# Mutations in a minibinder against a CHAT domain-containing protein

The starting design was a 79-residue helical minibinder, modelled with its first and third helices lying against a CHAT domain-containing protein from the fungal family Psathyrellaceae.

Target sequence: MLQLEDKEATREALTNAMDSYSWIHLACHGFQHPAQPLESGFALADGRLELATIIKSNLKHAEFAFLSACETSTGDADLSEESVHLAAAMLVTGYRGVVGTMWSIADQYAPQVAEDFYRELFARSPEIDGSKMLDGEQAAYALHHAVQQLRKRVGSAIHLWVPYVHFGL

Starting binder: DKKYKKLSDKDKIRLILIMRAYFRLKRDAVKGKITVKQLKKRYKKLEKKIKKFKKNNGLNLHIGKEQIFDLIEELEKEQ

In silico complex, binder last:
């Protein structure tokens, strides 16, 4: 699995990661084209990468993507539907599952949610020949676990834990 | 040896519409735009669309249904 965030999330780095790794974690913003969904994409450190470009790639390794909005403040449910379009496009291009966020998530909670997710996913994944093989079918359960841990801490502040979503095929 | 699956254009649209409905349902509930009763009713309609998508395509579309139940539970505590 490769993790890209902030200034490390360049167009070349993401393109290479999608071509080489079956699991990617990308912490960046999206952008949405209102009339042309495939002209939506990722707003990366060195420019935009459109979904139309990604779809043309032969992503034979694609399994799972964790897409999170990279923001320091949170809670505004009036965000555009760009996360839905990004998630749908990842599935269409060959990813079997995607975790995303509906709006920007709080930096003080996001690292722990991601840690709880991968720890639980790793624990649920089978061991083959002494090695763990991440099982994408466990991702929905692992996300639910991680979100429940956050919910125990923040309770009625539902805007802090609701934005995490999983879509899988 | 997994193969990429190519959905028809019609099924891509159905997938997008299901994902948007899920997004909007959670957003509307968080913003207080709908009641818990309306949330439950809209989720039942969405669940039917998911079941139809699975039947037509033989694909298991997984969305976070447990998160909807968790959201309902939290909203009911505020009453």

Every structure here, and every gain, loss or tie in binding, was computed rather than measured.

Along helix 1, binder M19 rested against target A87, A88, L91 and F167, while Y22, F23, K26 and V30 covered a largely hydrophobic stretch that included target M102, W103, V162 and V165. Binder R20, R24 and R27 formed salt bridges with target E81. In the loop before helix 3, binder H62 made a backbone hydrogen bond with target G168. On helix 3, binder D70, E73 and E74 paired with target R151.

## K26Y and D70K

The K26Y/D70K mutant was set against the current lead, at this point the starting design, and its predicted binding was inferior. On helix 1, Y26 kept the lysine's nonpolar contacts but lost its hydrogen bond to the backbone of target Y164. On helix 3, D70 had bonded to target H144, Q148 and R151; K70 gave up these bonds and put a positive charge beside the arginine. That repulsion was a plausible cause, though neither mutation was tested alone.

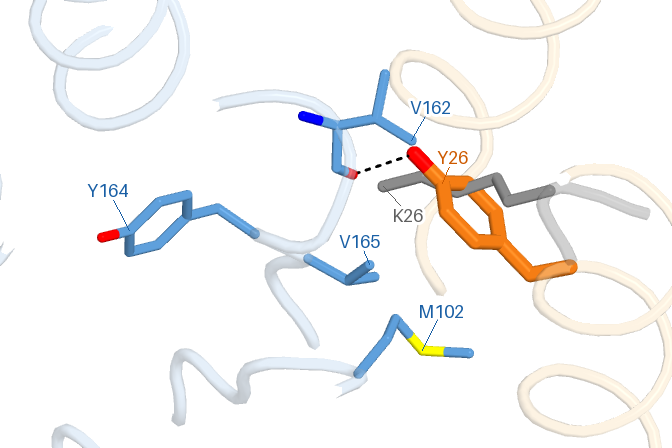
K26Y beside target M102, V162, Y164 and V165, with the old side chain in gray, the new one in orange and target residues in blue. Here and below, any dashes link polar atoms that lie close in one sampled model; a bond that most other predictions lack is treated as absent in the text.

## F53I and L75M

The model suggested that F53I with L75M left affinity lower than before. Position 53, on helix 2, had no lasting contact with the target as either residue, and M75 on helix 3 lost the leucine's faint touch on target I158. These contacts did little to explain the drop.

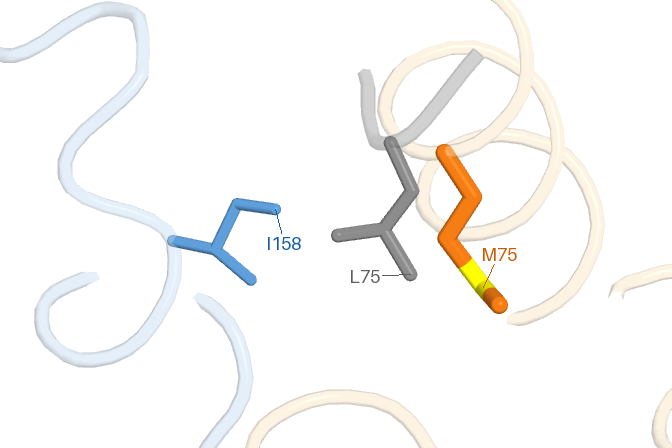
L75M near target I158.

## K12R, L15F and Q67E

K12R, L15F and Q67E together were a probable wash for binding. On helix 1, R12 added target I55 to its contact with V92, and the larger F15 reached target L91. On helix 3, E67 stayed at the fringe of target L143 and Y164, as the glutamine had. Small gains may have been offset elsewhere, since binder E66 left target H144.

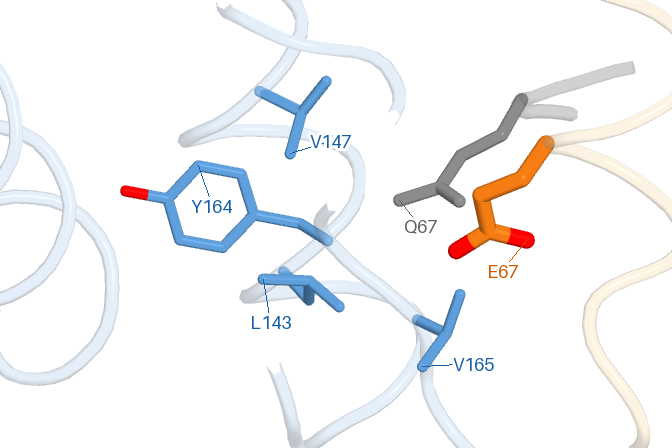
Q67E with target L143, V147, Y164 and V165.

## V30E and L71A

Introducing V30E and L71A gave looser predicted binding. V30 on helix 1 had nestled among target W103, I158 and V162; the glutamate traded V162 for H159 and brought a charge into mostly nonpolar surroundings. On helix 3, A71 no longer reached target I158 as the leucine had. Both mutations probably weakened the cover over this hydrophobic patch.

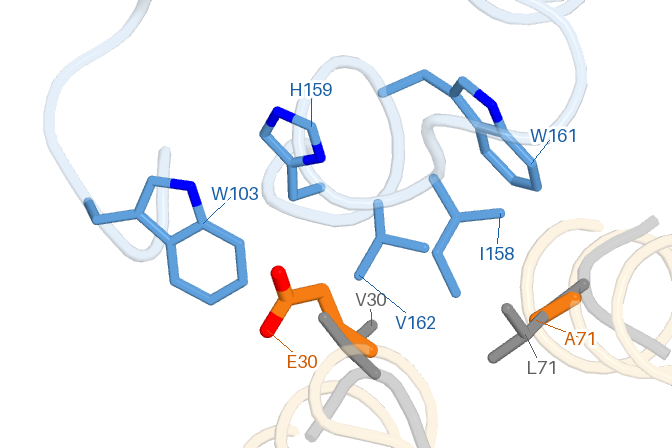
V30E and L71A with target W103, I158, H159, W161 and V162.

## Y4D, F23G and K26Y

Compared with the current lead, the Y4D/F23G/K26Y mutant was indistinguishable in predicted binding. D4, in the N-terminal loop, lost the tyrosine's contact with target G94. G23 gave up the ring that had covered target E81, V84 and M102, while Y26 lay against target M102, W103 and V162. The pose shifted, and binder I13 met target P37 and L38, which may have compensated.

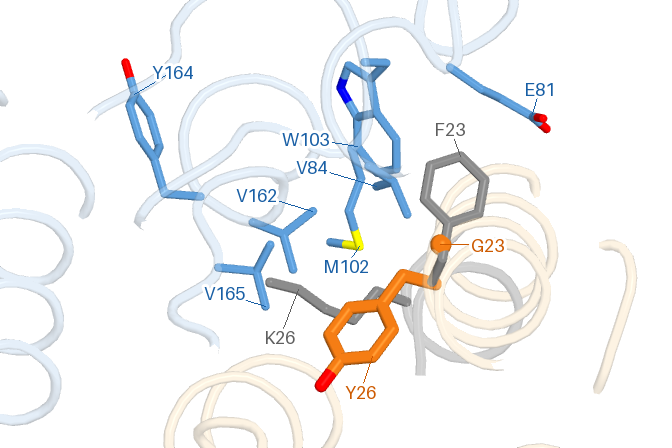
K26Y and F23G with target E81, V84, M102, W103 and V162.

## K2W, K12V and L61A

According to the model, K2W, K12V and L61A left affinity where it was. Near the N-terminus, W2 lay across target L91, G94, R96 and L169, where the lysine had found no regular partner. V12 kept target V92 and added L38, but A61, in the loop before helix 3, only grazed target L169, which the leucine had covered. Nonpolar contact gained and lost may have balanced.

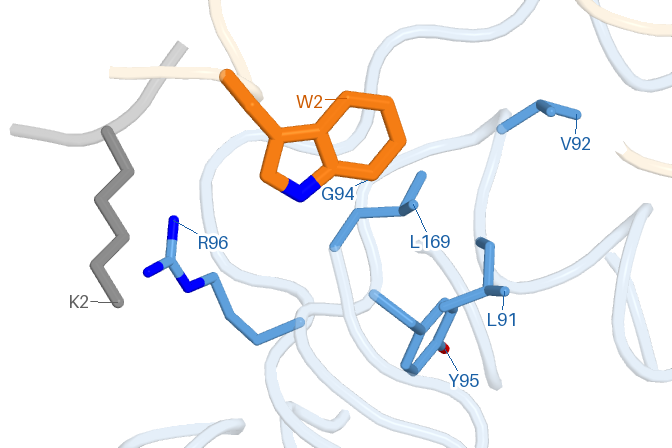
K2W with target L91, G94, R96 and L169, the old binder laid onto the new pose.

## K2Y and L61E

For K2Y with L61E, the prediction was a probable impairment. Y2 gained contacts with target Y95, R96 and L169 and a hydrogen bond to the R96 backbone. E61, however, lost target L169, and binder K26 lost its bond to target Y164. Since alanine at 61 had been tolerated, a charge beside this nonpolar spot may have cost more than the missing leucine.

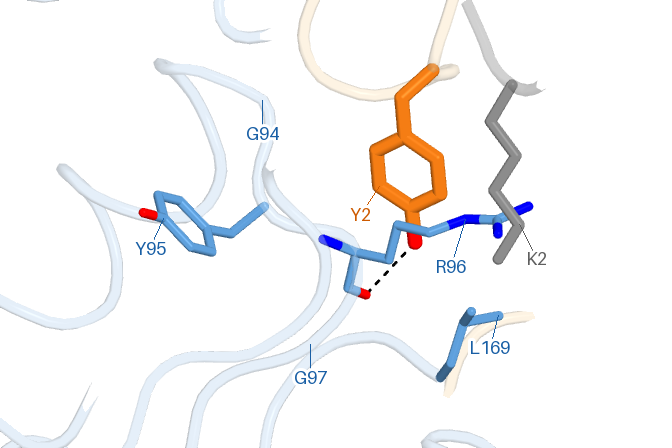
K2Y with target Y95, R96 and L169, the old binder laid onto the new pose.

## L15I, H62K and E74N

With L15I, H62K and E74N, the model showed tighter binding. Where L15 had only brushed target L169, I15 sat against both it and V92. K62 preserved the backbone bond to target G168 and reached target E137, a suitable neighbor for a positive side chain. N74 on helix 3 gave up a salt bridge to target R151 but stayed on I158 and W161. No single mutation could be credited, and all three were carried forward in the current lead.

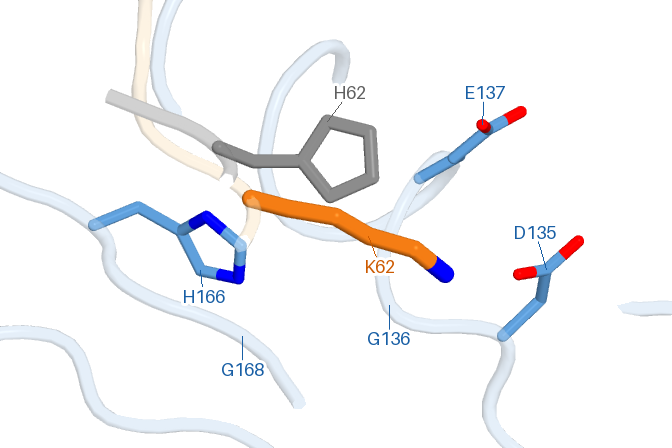
H62K with target E137, H166 and G168.

## F23I and E73D

Set against the current lead, the F23I/E73D mutant showed no clear difference in predicted binding. I23 kept target V84 and M102 and exchanged S83 for V165 and F167, while the shorter D73 still paired with target R151. Each mutation preserved the basic chemistry of its position, which probably explained the tie.

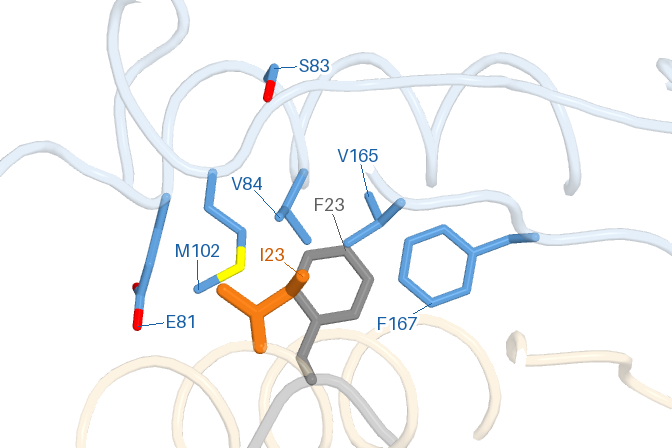
F23I with target S83, V84, M102, V165 and F167.

## M19L, F23K and Q67R

The model put affinity far lower than before for M19L, F23K and Q67R. The branched L19 kept target A88 and F167 but lost A87 and L91. K23 stayed on target V84 and M102 and bonded to the backbone of S80, E81 and M102. R67 turned glancing contacts into firm ones with target L143, V147 and V162 and bonded to the Y164 backbone. Poorer filling around position 19 was a possible cause, though the contacts hardly explained so large a fall.

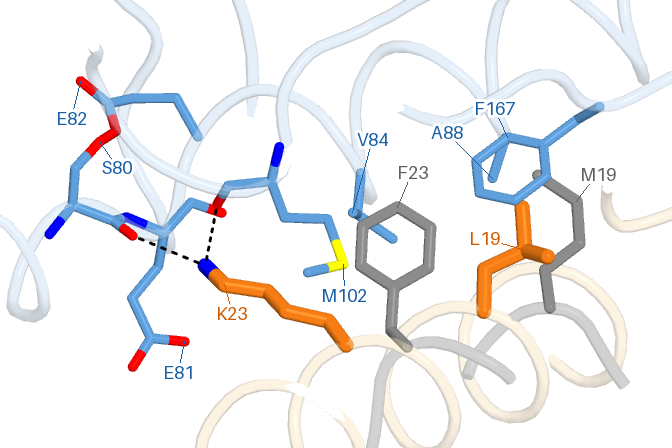
F23K and M19L with target S80, E81, V84, A88, M102 and F167.

## Y4F and L71N

Y4F with L71N was a probable impairment to binding. F4 moved from the edge of target G94 to R96. N71 bonded to target Q148 and met W161, but binder K26 and V30 lost target V162 and I158, respectively. As with L71A, removing the leucine may have unsettled this hydrophobic patch, although its direct contacts in the current lead were light.

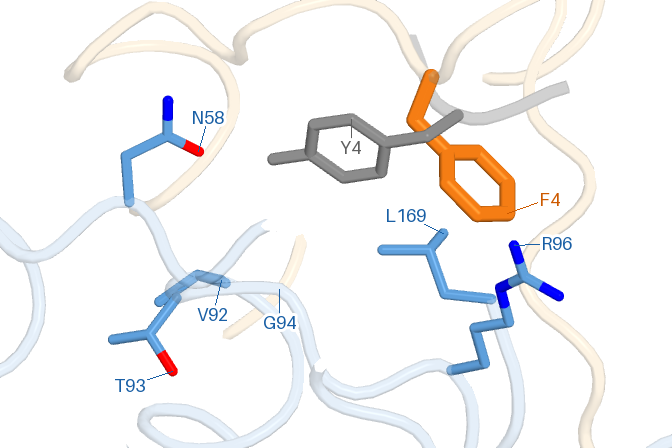
Y4F with target G94, R96 and L169.

## D1H, M19Q and R24Q

Bringing in D1H, M19Q and R24Q loosened the predicted binding. H1 replaced a salt bridge to target R96 with a hydrogen bond, and Q24 lost the arginine's marginal contact with target E81. Q19 bonded to the backbone of target A88 but, like L19, let go of A87 and L91. This again suggested that the long, nonpolar methionine suited the site.

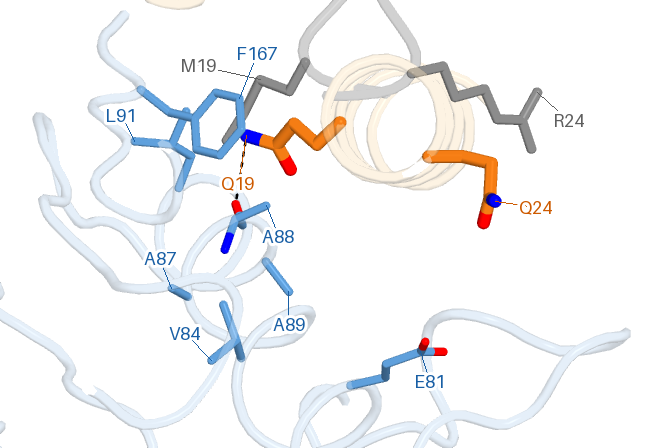
M19Q and R24Q with target E81, A87, A88, L91 and F167.

## K3P and N74Q

The K3P/N74Q mutant could not be told apart from the current lead in predicted binding. Position 3 stayed clear of the target. The longer Q74 kept target I158 and W161 and added a hydrogen bond to R151, but binder K77 now sat near that arginine, and the like charges may have cancelled any benefit.

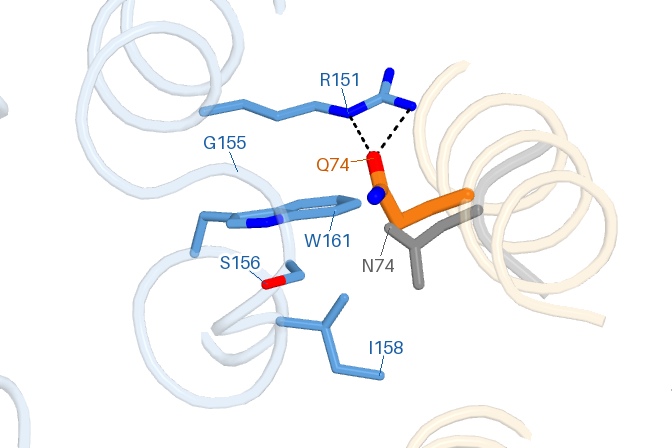
N74Q with target R151, I158 and W161.

## D1E, L7F and G64D

The model suggested that D1E, L7F and G64D lowered affinity. E1 lost the salt bridge to target R96, while F7, also in the N-terminal loop, added target L169 to V92. D64, like the glycine, only skimmed target H166. The lost bridge may have mattered, as may replacing a flexible glycine in the loop beside the target's strand.

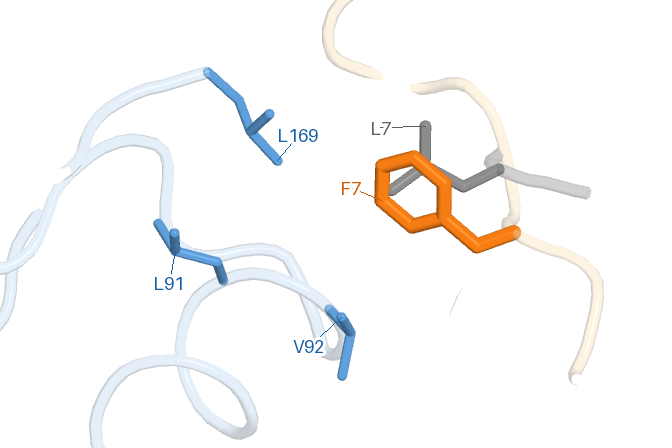
L7F with target L91, V92 and L169.

## Y4R, F23K and K26M

Y4R, F23K and K26M were a probable improvement in binding. Where Y4 had hovered near target G94, R4 lay against G94 and L169 and bonded to the backbone of L91 and Y95. K23 kept target V84 and M102, presumably through its nonpolar stem. M26 retained only target M102, giving up the lysine's backbone bonds but also removing a charge from a hydrophobic surface. All three entered the current lead, so F23K was not harmful in every setting.

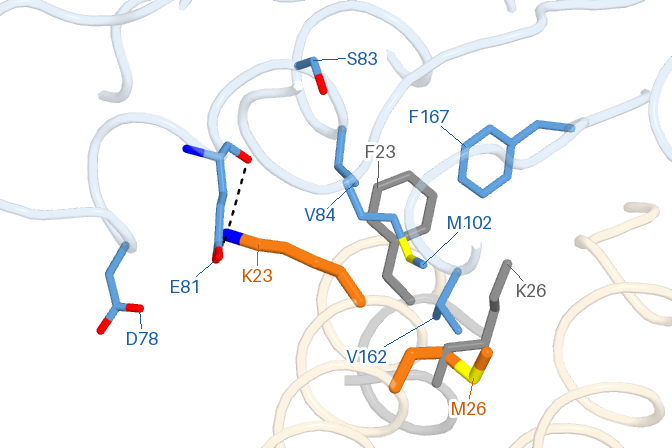
F23K and K26M with target E81, V84, M102 and V162.

## Y22F and Q67R

Adding Y22F and Q67R tightened the predicted binding. On helix 1, F22 kept the tyrosine's contacts with target M102 and V165. R67 retained the glutamine's bond to the backbone of target Y164 and stretched across V147, W161, V162 and V165. Both were carried forward.

Q67R had earlier been part of a large predicted loss, alongside M19L and with K26 still present. Here M19 was intact, and K26M may have freed the area around target V162 and Y164 for the arginine, though this was not isolated.

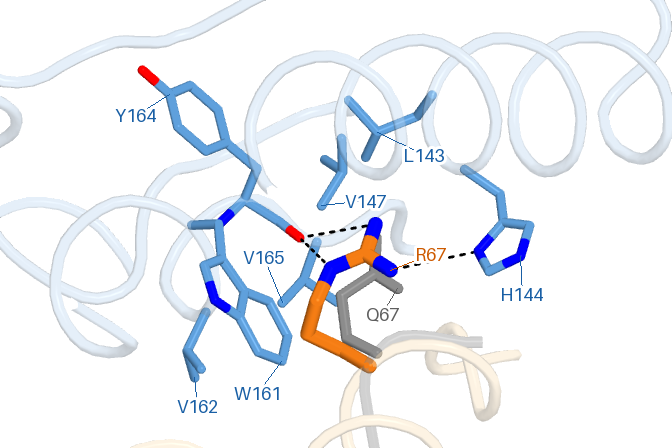
Q67R with target V147, W161, V162, Y164 and V165.

## V30M, L61Y and E66T

Against the current lead, the V30M/L61Y/E66T mutant was inferior in predicted binding. M30 touched the same target residues as the valine, and T66 stayed on target H144. The bulkier Y61 added target L91 and G168 to L169, while binder R4 left target L91, G94 and Y95 for target K60 and A62. The tyrosine may have crowded the arginine out.

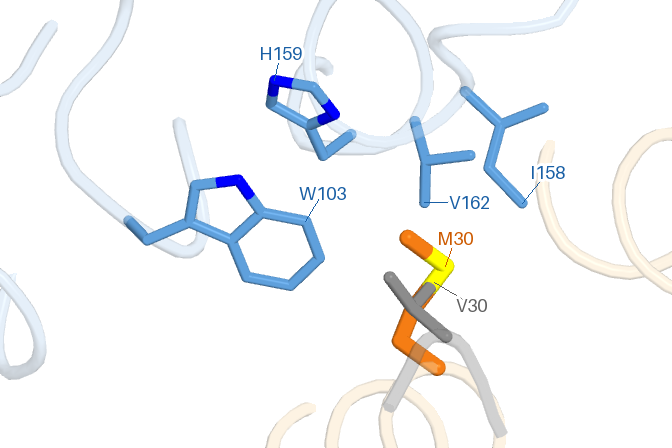
V30M with target W103, I158, H159 and V162.

## D1H, I16F and L17I

The model indicated that D1H, I16F and L17I left affinity about unchanged. Positions 1 and 17 had no persistent target contact before or after. On helix 1, F16 left target P37, kept A88 and spread over L38, H85, A89 and V92. The ring fitted this mostly nonpolar surface, but the wider contact brought no evident gain.

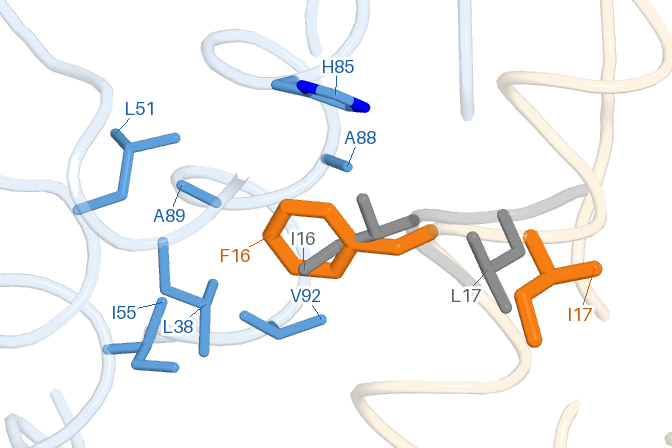
I16F and L17I with target L38, H85, A88, A89 and V92.

## The final design

The best design overall was the lead reached with Y22F and Q67R, which also carried Y4R, L15I, F23K, K26M, H62K and E74N. It was predicted to bind far better than the starting design, with a confidently modelled interface.

Final binder: DKKRKKLSDKDKIRIILIMRAFKRLMRDAVKGKITVKQLKKRYKKLEKKIKKFKKNNGLNLKIGKERIFDLIENLEKEQ

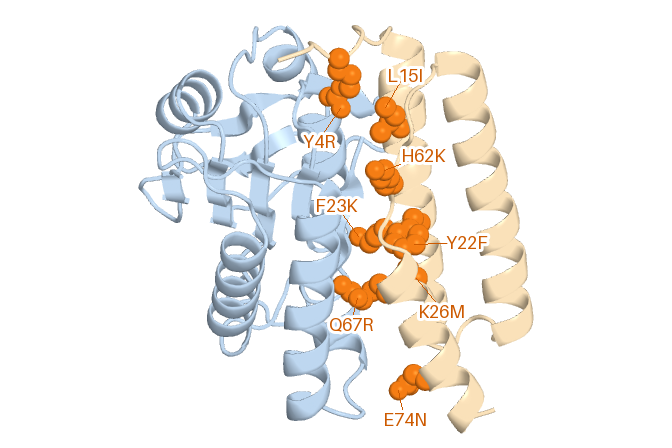
The whole final complex, with the target in pale blue, the binder in pale orange and side chains that differ from the start as orange spheres.

## What the target wants from a binder

The predictions favored a nonpolar face on helix 1: I15 against target V92 and L169, M19 against target A87, A88, L91 and F167, F22 and M26 on target M102, and V30 beside target W103 and I158. Positions 12, 16 and 23 were more forgiving.

Around that face, they favored long side chains that could lie on nonpolar surface and bond to the target's backbone, as R4 did at target L91 and Y95 and R67 at target Y164. Binder K62 and G64 made backbone bonds with target G168 and H166. Complementary charges completed the interface, with binder R27 at target E81 and binder D70 at target R151.

The predictions argued against a positive charge at binder position 70, acids at 30 or 61, a bulky ring at 61 next to R4, and replacing M19 or L71. Because mutations came in groups, these preferences remained inferences, and extra contacts alone did not reliably improve predicted binding.